The target is the regulatory protein AsnC from Gammaproteobacteria.

Target sequence: MDVSPKQLGYDVGCFIGIILKSAKDYPSALARLESLDEVTEAYYTTGHYSIFIKVMCKSIDALQQVLINKIQTIDEIQSTETLIVLQNPIMRTIKP

Starting minibinder sequence: HLSAAERRLRARLELIREILDYLARELAELPKSDPIYRKFGDEVDRYAEEAKEIADEDSAREALRRVVALLNAFNRAVLREQRRRRRRAQ

Co-folded model of the target and the binder:
């Protein structure tokens, strides 16, 4: 039985856009991000960011602990931008 | 008994307050001579005072945009400081 993050008290969702120092840093940066339980999704994208991740936390304090102490300490990361989720009004799968 | 618009306003005000409270707590641990305190201390106080007057969704959205930008700027300053300390320790 799947339990949603909200049912577990995870009320703060955000996306974090990550710019890497170099494109060849992607495998090592991803491996370090994979070890973080708070990171629920990660995408390797074109555009301004190299990696776009979703983070779920119980509060802004918890989010900042993850960002400052676990994500920003990843040497391969040049910079990050936090985008706080205000609403998630559409959530569905694409039908075949 | 609250409308959808009123619930959105309250949620945005709560988020603004939570972010500003976090920043105020982090800044309170710094000496007033610290470059991070000097850059952000007055702005956090000003945004907190201005937030008391927010009464509509458009004003809350604009304030939230600025407060999140402030948070991102703070996070970047902390990143620069962390990396500066690591270089000096090596």
């Amino acid at each position: 039985m799947d339990v949603s993050p909200k049912q577990l008290g995870y009320d703060v969702g955000c996306f974090i856009g990550i710019i890497l120092k170099s494109a060849k840093d992607y495998p090592s940066a991803l491996a370090r991000l994979e070890s973080l339980d708070e990171v629920t999704e990660a995408y390797y994208t074109t555009g301004h960011y190299s990696i776009f991740i979703k983070v779920m936390c119980k509060s802004i304090d918890a989010l900042q602990q993850v960002l400052i102490n676990k994500i920003q300490t990843i040497d391969e990361i040049q910079s990050t931008e936090t985008l706080i989720v205000l609403q998630n009004p559409i959530m569905r799968t694409i039908k075949p | 008994h609250l409308s959808a618009a009123e619930r959105r306003l309250r949620a945005r005000l709560e988020l603004i307050r939570e972010i500003l409270d976090y920043l105020a707590r982090e800044l309170a641990e710094l000496p007033k001579s610290d470059p991070i305190y000097r850059k952000f201390g007055d702005e956090v106080d000003r945004y907190a005072e201005e937030a008391k007057e927010i009464a509509d969704e458009d004003s809350a959205r604009e304030a939230l945009r600025r407060v999140v930008a402030l948070l991102n700027a703070f996070n970047r300053a902390v990143l620069r400081e962390q990396r500066r300390r690591r270089r000096r320790a090596q």

All structures and outcomes described here are computed, with predicted complexes judged at their interface rather than measured.

## Mutant 1: positions 18 and 79

The binder takes glutamine in place of Glu18, which rests on target Ile60 and hydrogen-bonds to its backbone, and alanine in place of Leu79, which lies against target Gln72. Would we expect this mutant to improve on the parent sequence, the best design so far?

No, the prediction is a large setback, with no reliable bound structure. Trimming leucine may remove needed packing, but the two changes cannot be separated here.

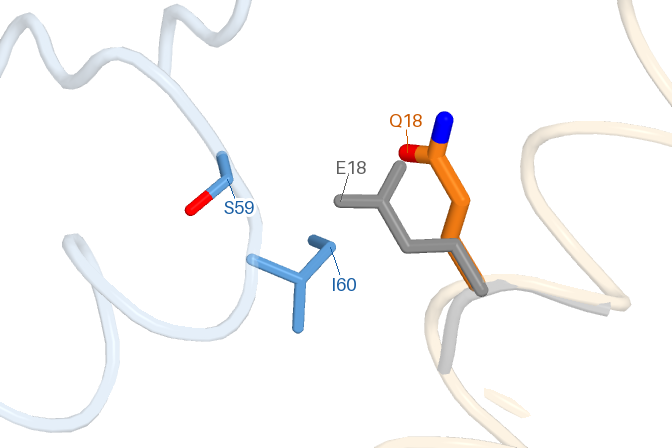
Glutamine (orange) in place of binder Glu18 (gray), overlaid on the parent's pose beside target Ser59 and Ile60 (blue). Dashes in these pictures mark polar contacts in a single prediction; the description keeps to bonds found in a majority of the models.

## Mutant 2: positions 18 and 22

Glutamine in place of Glu18 now accompanies valine in place of Tyr22. This tyrosine, on the binder's first helix, covers target Ile60, Asp61 and Gln64 and hydrogen-bonds to Gln64. Is the target predicted to be held less tightly?

Yes, less tightly. Val22 touches the same residues without the hydrogen bond, Gln18 misses the Ile60 backbone, and binder Leu71 leaves target Gln64. Valine may be too small to replace the ring.

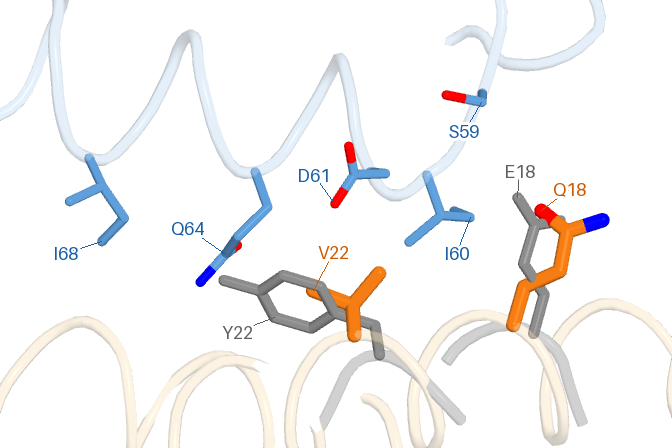
Valine in place of Tyr22 and glutamine in place of Glu18, near target Ile60, Asp61 and Gln64.

## Mutant 3: positions 18 and 88

Glutamine in place of Glu18 is paired with alanine in place of Arg88, which has no lasting target contact. Do these changes bring stronger predicted binding?

Yes, stronger binding results in the model. Gln18 keeps both interactions with Ile60, and Ala88 stays clear. Binder Arg8 and Val68 gain contact with target Gln87 and Ile84 respectively, while Tyr22 leaves Ile60 and Asp61. A neutral amide may sit better near the acidic Asp61, though neither change is isolated. Since Gln18 is tolerated, the earlier setbacks more likely reflect its partners. Both changes enter the parent sequence.

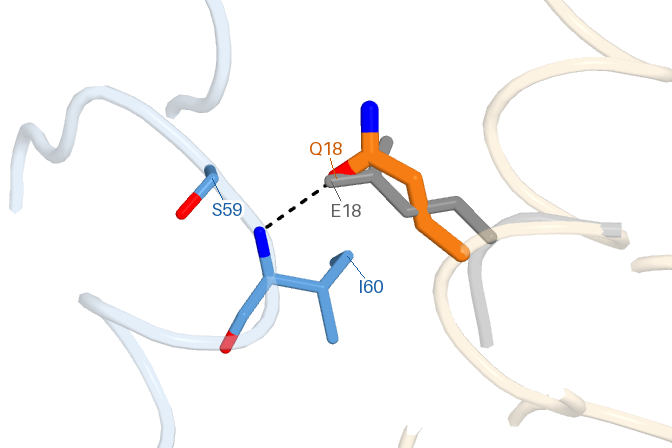
Glutamine in place of Glu18, beside target Ser59 and Ile60.

## Mutant 4: positions 12 and 26

Suppose we put tyrosine in place of Arg12, which only grazes the target loop residues Leu86 and Gln87, and glutamine in place of Glu26, which has no steady partner. Should we expect the binder to improve?

No, expect a decline. Yet Tyr12 lies against Leu86 and hydrogen-bonds to Gln87, Tyr22 regains target Asp61, and Gln26 remains unengaged. These contacts do not explain the loss.

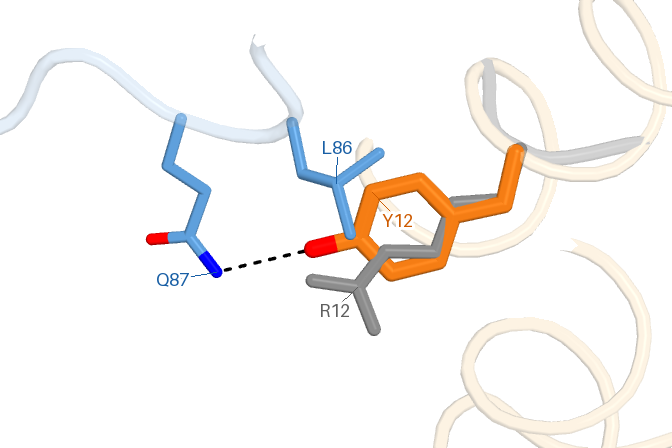
Tyrosine in place of Arg12, beside target Leu86 and Gln87.

## Mutant 5: positions 22 and 71

Binder Tyr22 and Leu71 both press on target Gln64, the tyrosine also hydrogen-bonding to it. Does alanine in place of Tyr22, with glutamine in place of Leu71, improve modelled binding?

No, it is a large regression. Gln71 hydrogen-bonds to Gln64, but Ala22 touches only target Asp61. Gln18 loses its backbone bond, and Arg8 and Val68 lose their contacts. One polar link probably cannot replace the bulky groups flanking Gln64.

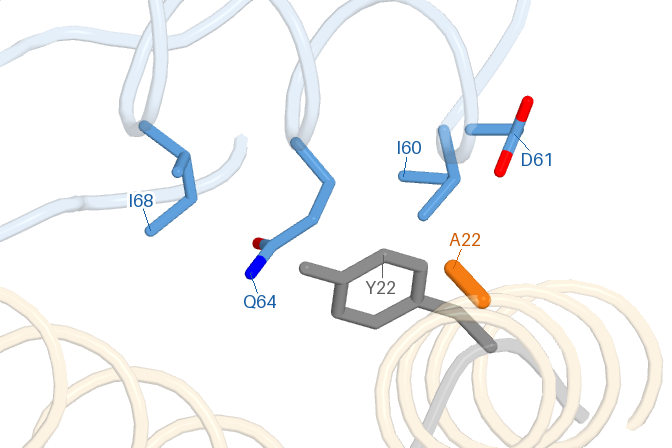
Alanine in place of Tyr22, near target Ile60, Asp61 and Gln64.

## Mutant 6: positions 11 and 12

This mutant has tyrosine in place of Ala11, which makes no steady contact, and tyrosine in place of Arg12, at the fringe of target Leu86 and Gln87. Would you predict a gain or a loss?

Seemingly a gain. Tyr11 hydrogen-bonds to the backbone of target Asp11, and Tyr12 again engages Leu86 and Gln87. Binder Arg61 also meets Leu86, while Leu15 loses touch with target Ile84. Tyr12 featured in a setback before, so the long reach of Tyr11, or the two rings together, may be what helps. Both join the parent sequence.

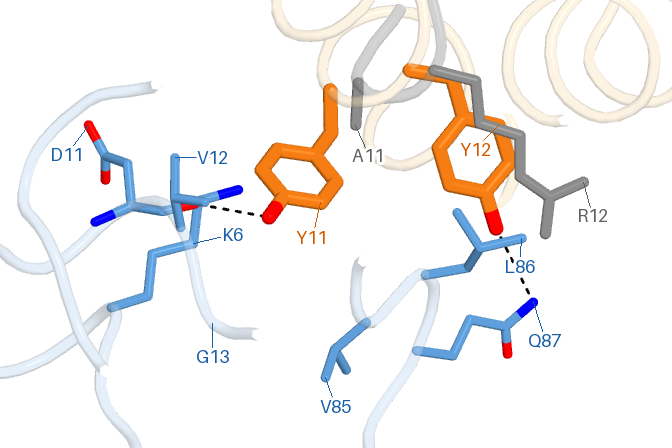
Tyrosines in place of Ala11 and Arg12, near target Asp11, Leu86 and Gln87.

## Mutant 7: positions 12 and 19

Next comes valine in place of Tyr12, the partner of target Leu86 and Gln87, with phenylalanine in place of Ile19, which touches target Ile60. Would swapping the parent sequence for this mutant improve our predicted hold?

No, it is a severe setback, and no trustworthy complex emerges. Valine lacks tyrosine's reach and hydroxyl, while phenylalanine may crowd Ile60. Either could be responsible.

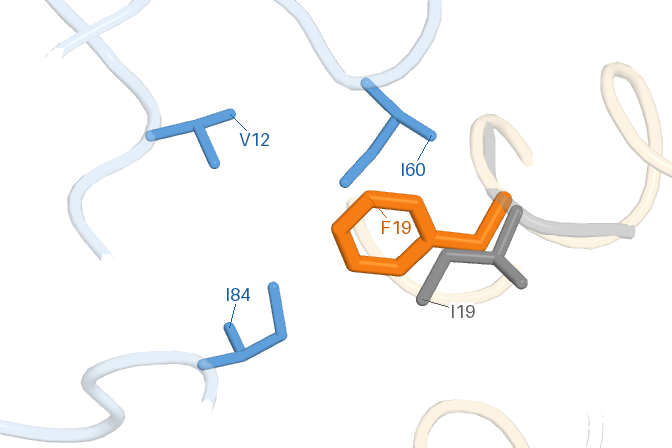
Phenylalanine in place of Ile19, overlaid on the parent's pose near target Val12, Ile60 and Ile84.

## Mutant 8: positions 22 and 25

Leucine goes in place of Tyr22, beside target Gln64, and alanine in place of Arg25, which forms a salt bridge with target Asp61. Will the modelled grip loosen?

Yes, considerably. Leu22 touches Gln64 but cannot hydrogen-bond through its side chain, and the salt bridge is gone. Binder Leu71 and Val78 also lose target Gln64 and Ile68 respectively. Removing both ring and charge probably weakens the hold along this target helix.

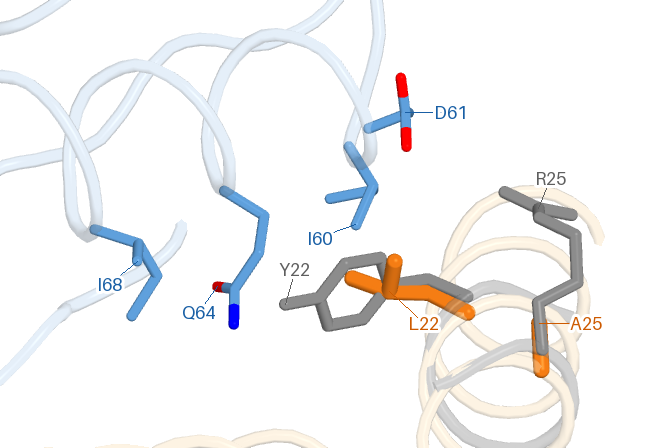
Leucine in place of Tyr22 and alanine in place of Arg25, facing target Asp61 and Gln64.

## Mutant 9: positions 11 and 33

Here alanine stands in place of Tyr11, which bonds to the target's Asp11 backbone, and aspartate in place of Ser33, a loop residue without steady target contact. Does predicted binding strengthen?

No, it weakens sharply. Neither new residue engages the target. Binder Leu15 recovers target Ile84, but Arg61 leaves target Leu86 and Asn75 leaves target Ile68. Together with mutant 4, this suggests that Tyr12 helps only alongside Tyr11, although Asp33 may contribute to the drop.

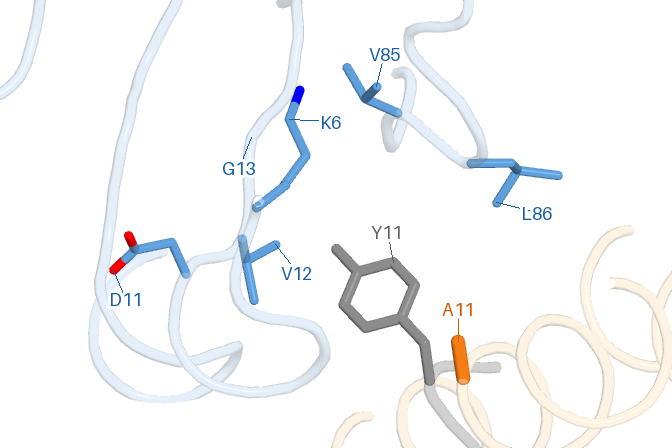
Alanine in place of Tyr11, near target Asp11, Val85 and Leu86.

## Mutant 10: positions 41 and 86

Consider alanine in place of Gly41, on the binder's second helix and without a target partner, and lysine in place of Arg86, which just brushes target Asp75. Should we expect an improvement?

No, expect no meaningful change. Ala41 stays out of contact, while Lys86 forms a salt bridge with Asp75. Water probably competes well with a charge pair at the rim. The parent sequence stays.

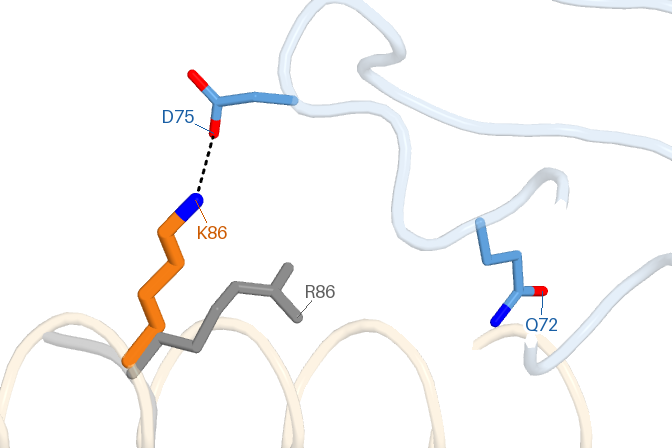
Lysine in place of Arg86, near target Gln72 and Asp75.

## Mutant 11: positions 26 and 84

Neither binder Glu26 nor Arg84 touches the target consistently. Does glutamine in place of Glu26, with glutamate in place of Arg84, represent better predicted binding?

No, it is neither better nor worse, and neither change is kept. Both positions remain unengaged, which probably explains their tolerance. Binder Arg86 gains a salt bridge with target Asp75, and Tyr22 loses its hydrogen bond to target Gln64, hinting that this bond alone is not decisive.

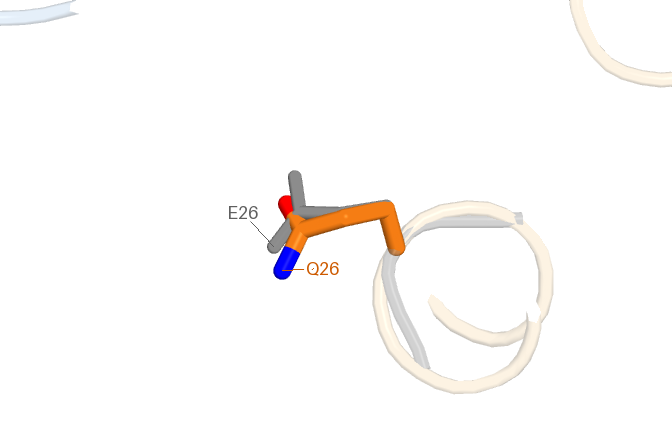
Glutamine in place of Glu26, with no target residue near enough to draw.

## Mutant 12: positions 18 and 19

Binder Gln18 and Ile19 both lie on target Ile60, with Gln18 also bonding to its backbone. In your view, is isoleucine in place of Gln18, plus leucine in place of Ile19, a predicted gain or loss?

Seemingly a heavy loss. Both still touch Ile60, but the backbone bond disappears. Tyr11 switches from the backbone of target Asp11 to that of Val85, Tyr22 loses its hydrogen bond, and Asn75 leaves target Ile68. The site likely needs a polar tip at 18, a particular shape at 19, or both.

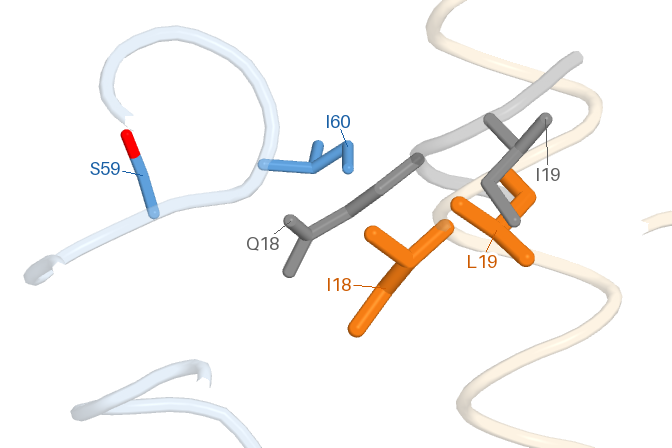
Isoleucine in place of Gln18 and leucine in place of Ile19, beside target Ser59 and Ile60.

## Mutant 13: positions 64 and 71

The binder's third helix takes isoleucine in place of Leu64, which touches target Leu86, and glutamine in place of Leu71, which touches target Gln64. Would we expect this swap to serve us better?

No, the model shows a major setback. Both contacts persist, Gln71 adds a hydrogen bond, and Arg86 pairs with target Asp75. However, Tyr11 and Tyr22 lose their hydrogen bonds, and Arg61 leaves target Leu86. Both mutants carrying Gln71 fare poorly, suggesting that this position prefers a nonpolar side chain.

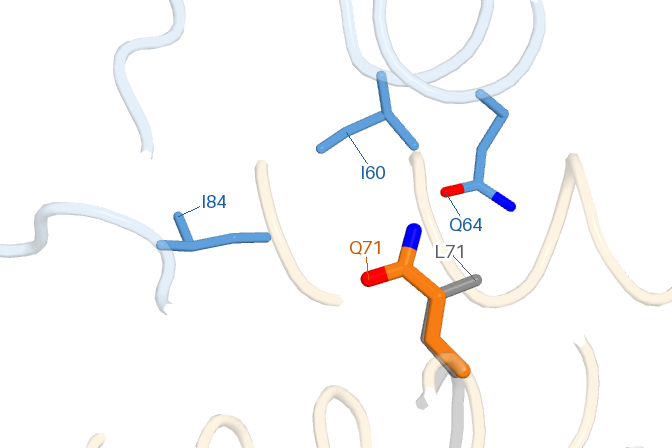
Glutamine in place of Leu71, near target Ile60, Gln64 and Ile84.

## Mutant 14: positions 64 and 68

Phenylalanine goes in place of binder Leu64, against target Leu86, and tyrosine in place of binder Val68, against target Ile84. Is the target expected to be bound less tightly?

Yes, much less tightly. The binder adopts a different pose, with Phe64 on target Gln64 and Ile84, and Tyr68 on target Val12, Ile60 and Ile84. The rings are probably too bulky together for the original fit.

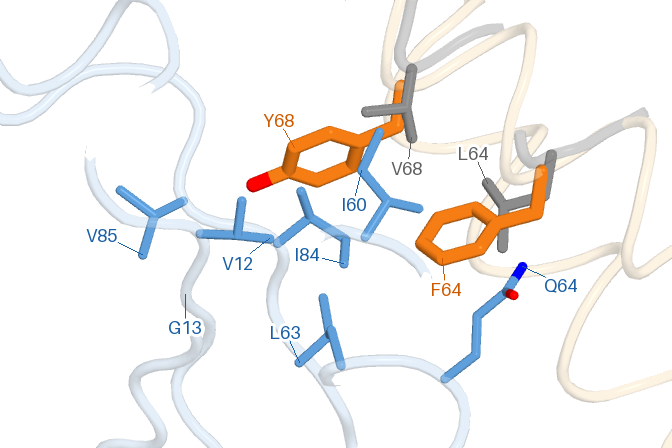
Tyrosine in place of Val68 and phenylalanine in place of Leu64, with the parent overlaid on the new pose near target Val12, Ile60, Gln64 and Ile84.

## Mutant 15: positions 82 and 83

Binder Gln82 skims target Ile68 and Gln72. Binder Arg83 hydrogen-bonds to the backbone of target Ile77 but sits near the target's similarly charged Lys21. Does glutamate in place of Gln82, with aspartate in place of Arg83, strengthen predicted binding?

No, it weakens greatly, leaving no dependable pose. Aspartate might complement Lys21, but it lacks arginine's length and hydrogen-bond donors. The added acids may also repel target Asp75.

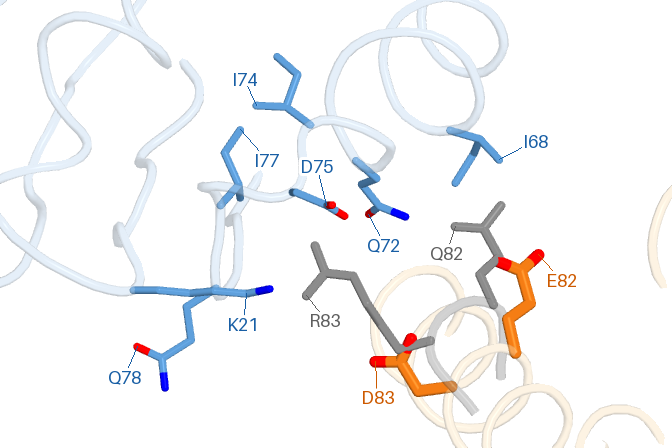
Aspartate in place of Arg83 and glutamate in place of Gln82, overlaid on the parent's pose near target Lys21, Gln72, Asp75 and Ile77.

## Mutant 16: positions 25 and 71

Take tyrosine in place of Arg25, the salt-bridge partner of target Asp61, and serine in place of Leu71, the neighbor of target Gln64. Should we expect a better binder?

No, expect a steep decline, without a credible bound arrangement. Tyrosine cannot supply the positive charge, and serine offers little packing surface. Either loss could undermine the fit, in keeping with earlier changes at these positions.

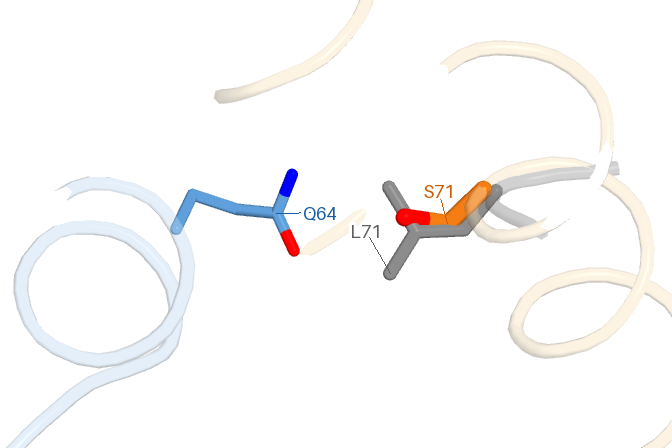
Serine in place of Leu71, overlaid on the parent's pose beside target Gln64.

## What the predictions favor

The best design is mutant 6, which carries Tyr11, Tyr12, Gln18 and Ala88. It is predicted to bind better than the starting design, with a confidently modelled interface.

Final sequence: HLSAAERRLRYYLELIRQILDYLARELAELPKSDPIYRKFGDEVDRYAEEAKEIADEDSAREALRRVVALLNAFNRAVLREQRRRRRAAQ

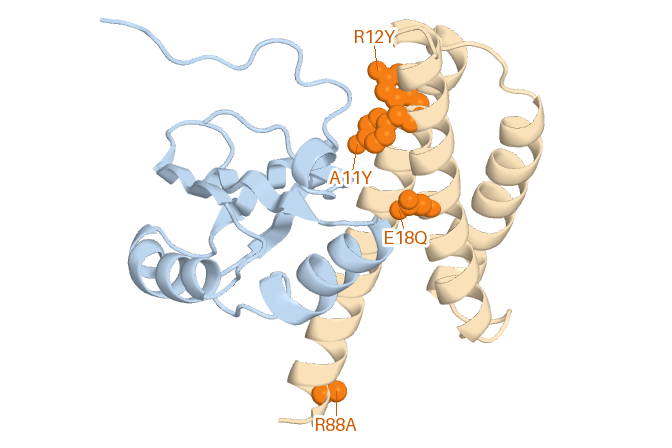
The final complex, with the target pale blue, the binder pale orange and the side chains that differ from the start as orange spheres.

Along the target's helix, the predictions favor nonpolar Leu15 and Ile19 against Ile60, with a neutral hydrogen-bonding Gln18 at its backbone. Target Asp61 suits a positive Arg25, and target Gln64 suits the aromatic Tyr22 and nonpolar Leu71. At the target's Asp11, Leu86 and Gln87, they favor the paired tyrosines 11 and 12, with modestly sized binder Leu64 and Val68 covering target Leu86 and Ile84.

Further along the binder's third helix, Asn72 bonds to the target's Thr82 backbone and Asn75 to target Gln64, though neither is varied. Binder Val78 and Leu79 supply nonpolar contact with target Ile68 and Gln72, and Arg83 reaches the target's Ile77 backbone.

The predictions discourage shrinking Tyr11, Tyr22 or Leu79, making position 71 polar, removing Arg25's charge, placing rings at both 64 and 68, and putting acids at 82 and 83. An extra salt bridge to target Asp75 brings no evident benefit. Since every mutant combines changes, these preferences remain inferences.